Editing a nanobody against TrbM

The nanobody covered a largely helical surface of TrbM, a protein from Betaproteobacteria. At one side lay a hydrophobic patch built around a phenylalanine and an isoleucine, and at the other a proline- and glycine-rich loop whose backbone was open to hydrogen bonding.

Target sequence, possibly a single domain: MHITGSIAALLLSTLAAPALAANMATCLLDKLPGTQNDVAAQAVFQVCSAEHPGGIQAVPQGDGRGMLGFKSGPECTAKKAGDTRSTAAAQIIGSACIRLYDEPNFFDKFHR

Starting nanobody: EVQLVESGGGVVQPGGSLRLSCAASGFTSNNYYMYWYRQAAGIERELIASINSTGGTYYVDSVKGRFTISRDNSENTMYLQMNSLRAEDTGLYYCAALEIDFDSGGNPFNTYWGQGTLVTVSS

Predicted structure:
Amino acid sequence: MHITGSIAALLLSTLAAPALAANMATCLLDKLPGTQNDVAAQAVFQVCSAEHPGGIQAVPQGDGRGMLGFKSGPECTAKKAGDTRSTAAAQIIGSACIRLYDEPNFFDKFHR
Amino acid sequence: EVQLVESGGGVVQPGGSLRLSCAASGFTSNNYYMYWYRQAAGIERELIASINSTGGTYYVDSVKGRFTISRDNSENTMYLQMNSLRAEDTGLYYCAALEIDFDSGGNPFNTYWGQGTLVTVSS
Repeated sequence: MHITGSIAALLLSTLAAPALAANMATCLLDKLPGTQNDVAAQAVFQVCSAEHPGGIQAVPQGDGRGMLGFKSGPECTAKKAGDTRSTAAAQIIGSACIRLYDEPNFFDKFHR
Repeated sequence: EVQLVESGGGVVQPGGSLRLSCAASGFTSNNYYMYWYRQAAGIERELIASINSTGGTYYVDSVKGRFTISRDNSENTMYLQMNSLRAEDTGLYYCAALEIDFDSGGNPFNTYWGQGTLVTVSS
């Protein structure tokens, strides 16, 4: 007699994780806040670059917008850049924030 | 001055192959991303593939498995091998590079563009 019940269904570590997919911009915004000098900022950039070979250019403009995200690049920058002492980190944070949270500029495609 | 020069575009039948090259000059290090973009008539330029300074690659879904990006840092040249070409692959193909200047004091991202090379897939 073969009554093999349903065998499956043991590992339901289900994460219905609707969070933003990790990308270059989210990596930078996770790791750059609080950096104290440009050497540290460069190291963070290299870590994120290795994890995200597409770089910032592969991140769709506005990809972070939604109900859990910042409402604008400037809001994101104000929150994320305040604690770094690295000018490079602050500028990179600003760029990542704009990429994720500013609306696509429909008339400014010449600037990318 | 940084320059990017594409070559290898042409006319090819559906199912055919082409290899594009992008010769880069004027960079002071290998610390830059390189990209292939394409632009079909009446459409915005779209990213299709990238390669970072250590050889990590990215592809959009529409070319994944058909196109291969590669990079020869000793010759500062990037390549795009395009196989199984389709009519929708027709367009102007641009090389681009993103250099990061940690000492700029301003926007650290410097983007450079090539002139484009035309790929036509037609029977």

Residues are numbered sequentially along each chain, not by an antibody scheme. At the start, CDR3 lay over TrbM's Phe45 and Ile92, while CDR1, CDR2 and the framework covered the stretch from Ser49 to Ala58. Every structure and effect described here came from computational prediction, not measurement. Each candidate was built from, and compared with, the best design so far, called the parent sequence.

The first candidate carried Y33F in CDR1, and the predicted call was far worse. The binder's Tyr33 had rested against target Ser49 and hydrogen-bonded to it. Phenylalanine kept the ring but lacked the hydroxyl, so losing that bond was a plausible cause, although the candidate could not be placed reliably on the target.

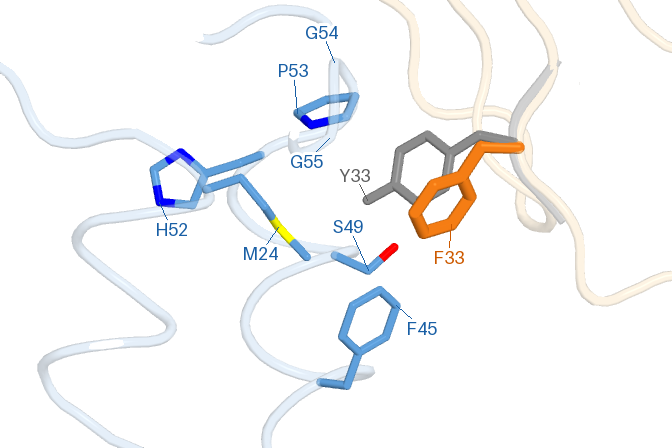
Y33F laid onto the earlier design's pose near target Phe45, Ser49 and Pro53, with the old side chain gray, the new one orange and target residues blue. The close-ups each come from a single predicted structure, whose polar contacts are dashed; the discussion ignores those that don't recur across predictions.

Basically, P108L in CDR3 pushed predicted binding upward. Proline had touched target Gln91; leucine kept that contact, reached Ile92 and formed a backbone hydrogen bond to Gln91. The longer side chain or the release of proline's backbone constraint could have helped. Although the binder's Ser50 lost its hydrogen bond to the backbone of target Pro53, this candidate became the parent sequence.

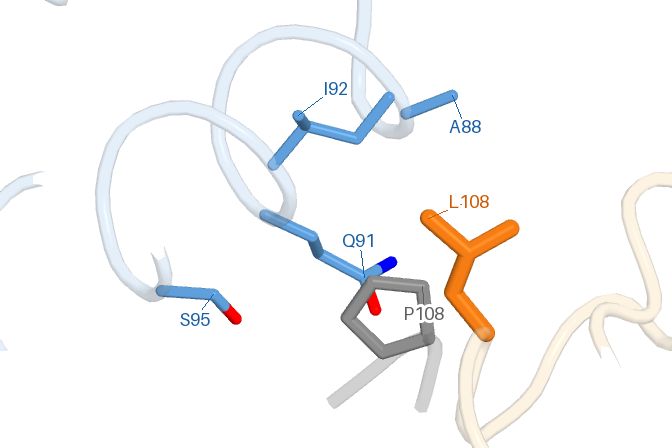
P108L beside target Ala88, Gln91, Ile92 and Ser95.

As a variant of the new parent sequence, F102T in CDR3 was predicted to be a far weaker binder. Phe102 had spanned target Gln42, Phe45, Ala88 and Ile92, whereas threonine only grazed Gln42 and Ala88. A small polar side chain probably left the hydrophobic patch uncovered, and contacts gained elsewhere did not compensate.

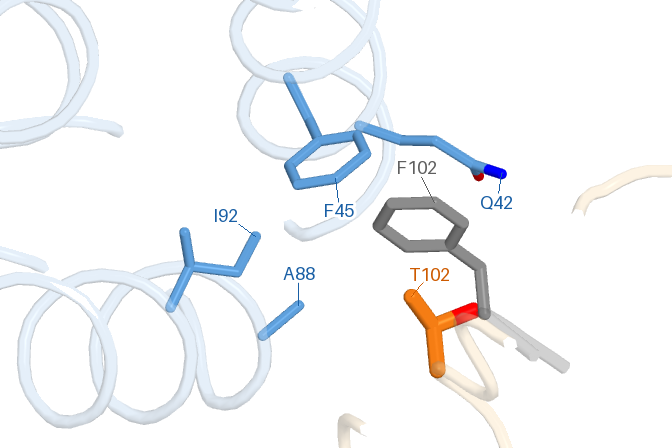
F102T among target Gln42, Phe45, Ala88 and Ile92.

For Y58F in CDR2, the computed call was no real difference. Either ring lay against target Gly54 and Ala58, suggesting that the hydroxyl contributed little here. The edit was not kept.

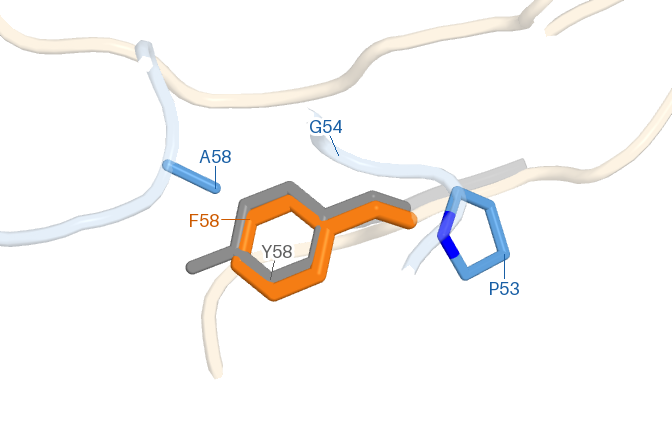
Y58F next to target Pro53, Gly54 and Ala58.

Together, I100L and F102P in CDR3 pushed modelled binding sharply downward. Leu100 kept isoleucine's contact with target Phe45 and added Ile92, but Pro102 retained only Gln42 of the ring's former partners. Losing the ring was a likely cause, given F102T, although this candidate did not separate the two edits.

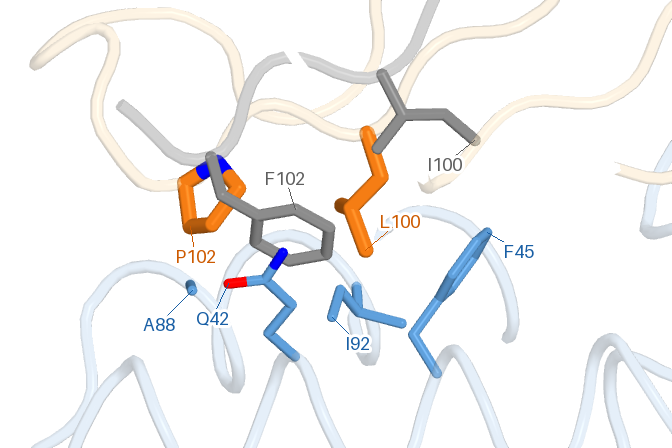
I100L and F102P with target Gln42, Phe45, Ala88 and Ile92.

The Y58N candidate was a weaker predicted binder than the parent sequence. Asparagine still met target Gly54 but no longer reached Ala58. Since phenylalanine had been tolerated, this CDR2 position seemed to need a broad ring to lie across those small target residues.

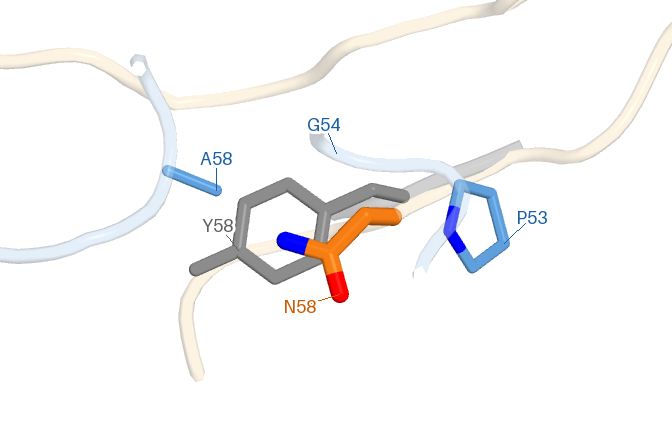
Y58N beside target Pro53, Gly54 and Ala58.

For F109M in CDR3, the predicted call was about the same. The binder's Phe109 had leaned on target Phe45 and Ile92, while methionine merely brushed Ser95. Elsewhere, binder Tyr33 gained contact with target Phe45 and binder Ser50 recovered its hydrogen bond, perhaps offsetting the loss. The parent sequence kept Phe109.

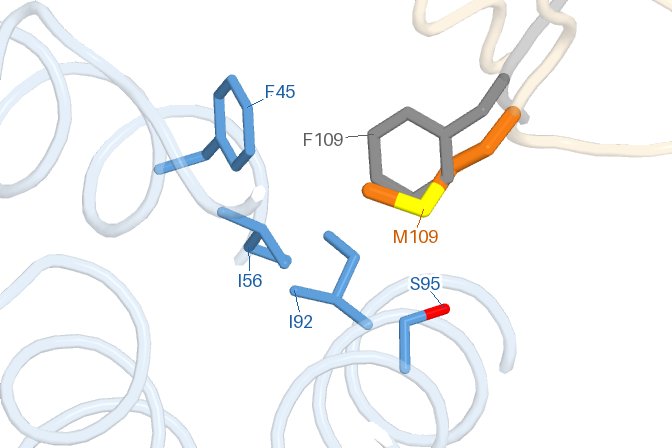
F109M near target Phe45, Ile56, Ile92 and Ser95.

Combining M34E in CDR1 with F102P in CDR3 drove expected binding far downward. Met34 had made no lasting target contact, whereas Phe102 had covered the hydrophobic patch. No dependable arrangement of the complex emerged. Removing the ring again was suspect, but a charge at position 34, which usually faces the nanobody's core, could also have done harm.

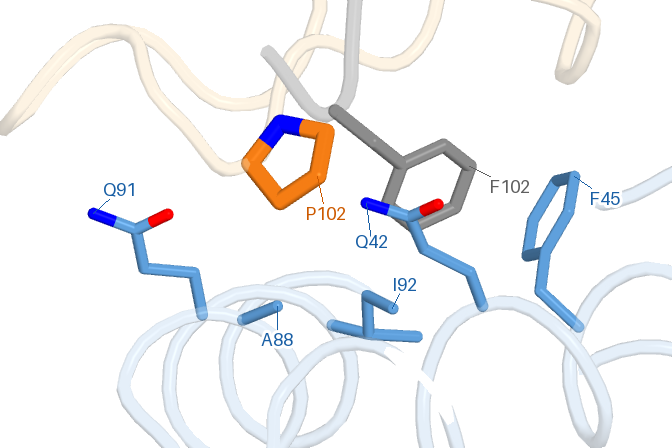
The F102P edit with target Gln42, Phe45, Ala88, Gln91 and Ile92.

As a variant of the parent sequence, L108F was modelled as a weaker binder. Leucine had touched target Gln91 and Ile92; phenylalanine lay against Thr87, Ala88 and Gln91, without the Ile92 contact or the backbone hydrogen bond. The rigid ring may have been too bulky to settle where leucine had.

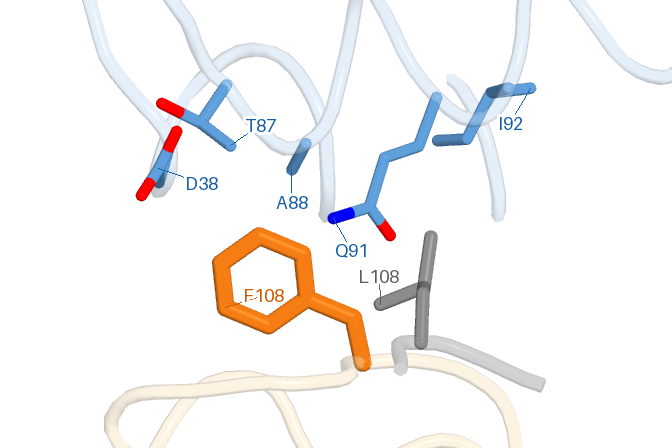
L108F near target Thr87, Ala88, Gln91 and Ile92.

For S50E in CDR2, the computed call was far worse. Ser50 had sat just within reach of target Pro53 and Gly54, and with glutamate the binding orientation became uncertain. A long, charged side chain probably fitted poorly against a loop that offered no countercharge.

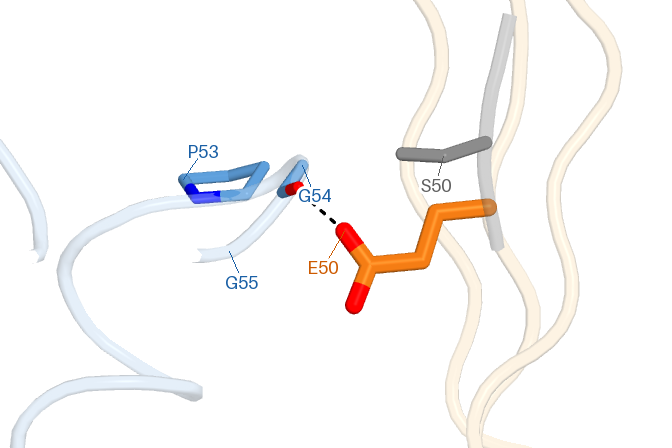
S50E facing target Pro53, Gly54 and Gly55.

Pairing Y33F in CDR1 with L98E in CDR3 pushed predicted binding upward. Tyr33 had hydrogen-bonded to target Ser49 and touched Gly55; Phe33 gave up the bond but spread across Phe45, Ser49, Pro53, Gly54 and Gly55. Leu98 had lacked a steady partner, whereas Glu98, a good hydrogen-bond acceptor, engaged target Gln57. The binder's Ser50 also regained its bond to the loop.

Both edits entered the parent sequence. Y33F alone had fared badly in the starting design, so Glu98 may have steadied an arrangement that suited phenylalanine. However, L98E was never tried alone, and the gain belonged to the pair.

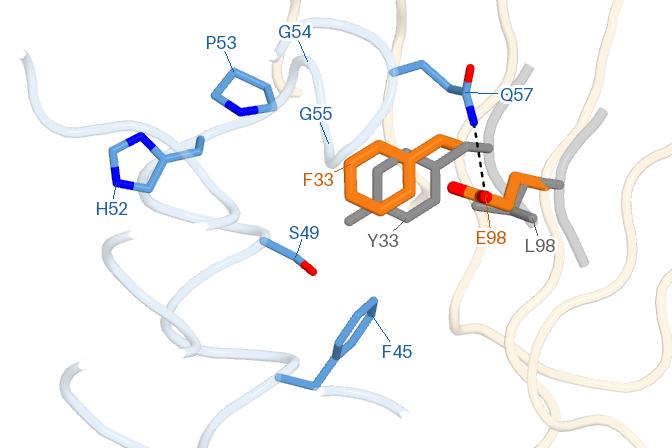
Y33F and L98E with target Phe45, Ser49, Pro53, Gly54, Gly55 and Gln57.

Against this parent sequence, G56Y in CDR2 was expected to be a weaker binder. Glycine had only skimmed target Pro53, while tyrosine pressed against Ala50 and Pro53. The added contact did not explain the decline; possibly the CDR2 turn needed glycine's flexibility.

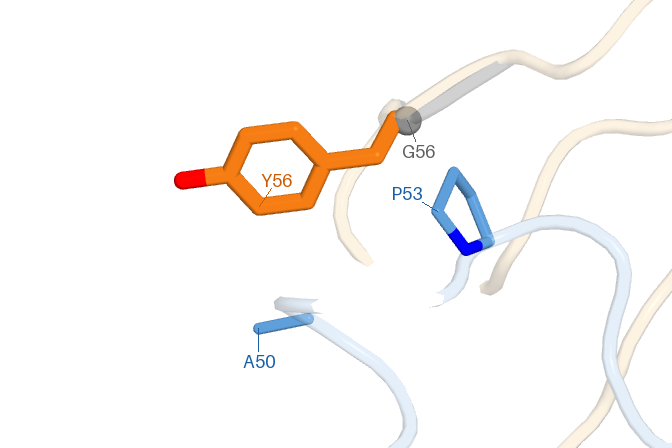
G56Y beside target Ala50 and Pro53.

For L108G, the predicted call was essentially no difference, and leucine stayed. It had been touching target Ala88, Gln91 and Ile92, while glycine scarcely reached Gln91. New contacts elsewhere, including binder Ile100 against target Ile92, may have compensated. The result also suggested that the earlier gain at this position owed more to removing proline than to leucine's side chain.

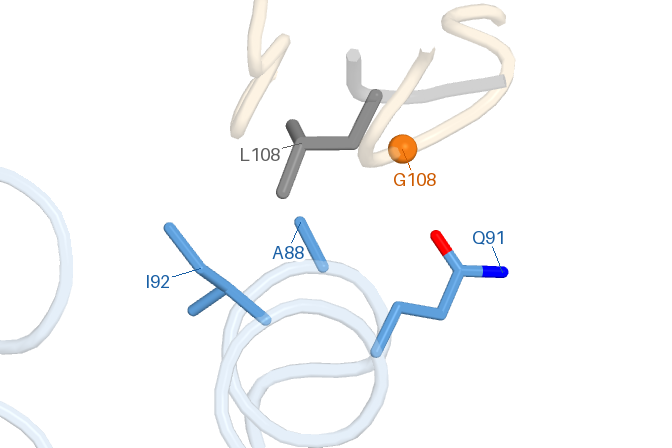
L108G near target Ala88, Gln91 and Ile92.

Basically, S50I pushed computed binding downward. Isoleucine traded serine's hydrogen bond to the backbone of target Pro53 for contact with Gly54, Gln57 and Ala58, and the binder's Phe33 lost touch with target Ser49 and Pro53. As with glutamate, a larger side chain seemed to crowd the loop.

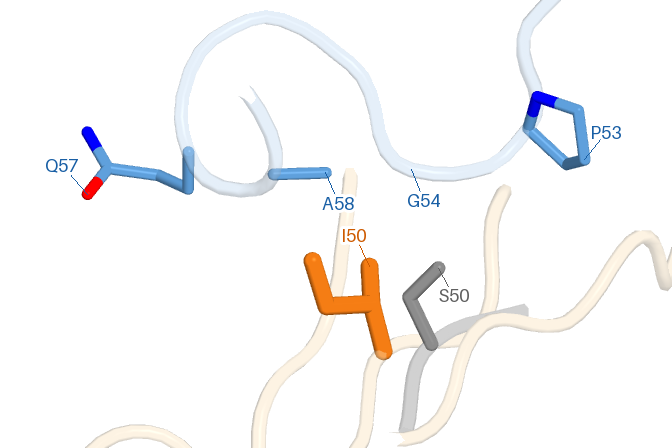
S50I with target Pro53, Gly54, Gln57 and Ala58.

As a variant of the parent sequence, T111Y in CDR3 was a stronger predicted binder, and it was carried forward. Threonine had made no consistent target contact, but tyrosine reached Lys109 and Phe110 near the end of the TrbM chain. The binder's Ala96 and Trp113 also met target Phe110, and its Tyr35 gained a hydrogen bond to the backbone of target Gly54. The new ring appeared to widen the interface by helping to enclose the target's phenylalanine.

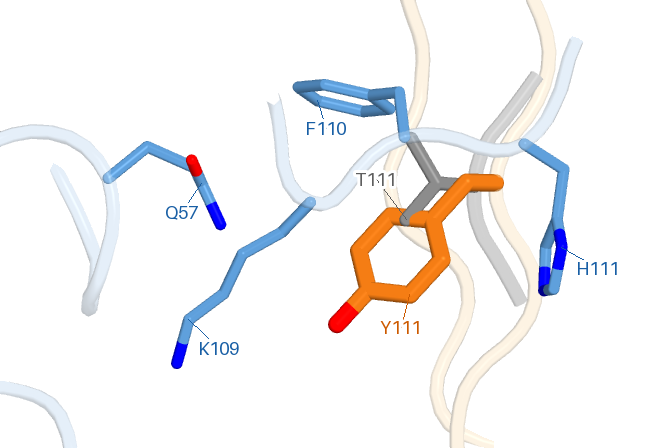
T111Y near target Gln57, Lys109, Phe110 and His111.

For N110S in CDR3, the modelled call was no appreciable difference. Neither asparagine nor serine held a target contact, which probably explained the indifference. The backbone hydrogen bond from binder Leu108 to target Gln91 reappeared, but the edit was not kept.

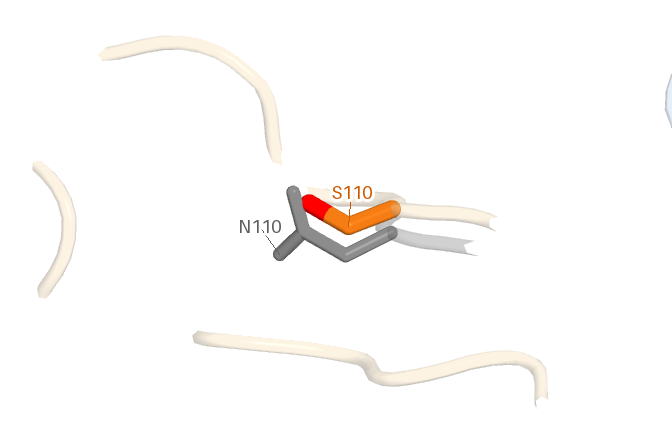
N110S, with no target residue close enough to be drawn.

The best design overall carried Y33F, L98E, P108L and T111Y. It was predicted to bind far better than the starting nanobody, with a confidently modelled interface.

Final sequence: EVQLVESGGGVVQPGGSLRLSCAASGFTSNNYFMYWYRQAAGIERELIASINSTGGTYYVDSVKGRFTISRDNSENTMYLQMNSLRAEDTGLYYCAAEEIDFDSGGNLFNYYWGQGTLVTVSS

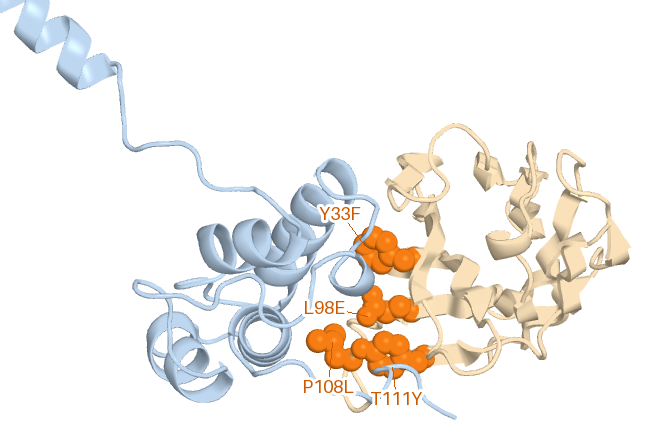
The whole final complex, with TrbM pale blue, the nanobody pale orange and the side chains changed by Y33F, L98E, P108L and T111Y as orange spheres.

The predictions favored a binder that laid aromatic rings on several parts of TrbM: Phe102 over the patch around target Phe45 and Ile92, tyrosine or phenylalanine at 58 across target Gly54 and Ala58, and Tyr111 against target Lys109 and Phe110. They favored Phe33 along the target's glycine-rich loop when it came with Glu98, hydrogen-bonded to target Gln57. Close to that loop, they preferred the binder's small Ser50 and Gly56. Binder position 108 did about equally well with leucine or glycine, while 109 tolerated methionine and 110 serine.

The choices to avoid in the binder, by the same predictions, were removing the ring at 102 or 58, adding bulk or charge at 50, placing tyrosine at 56, using proline or phenylalanine at 108, and making Y33F on its own.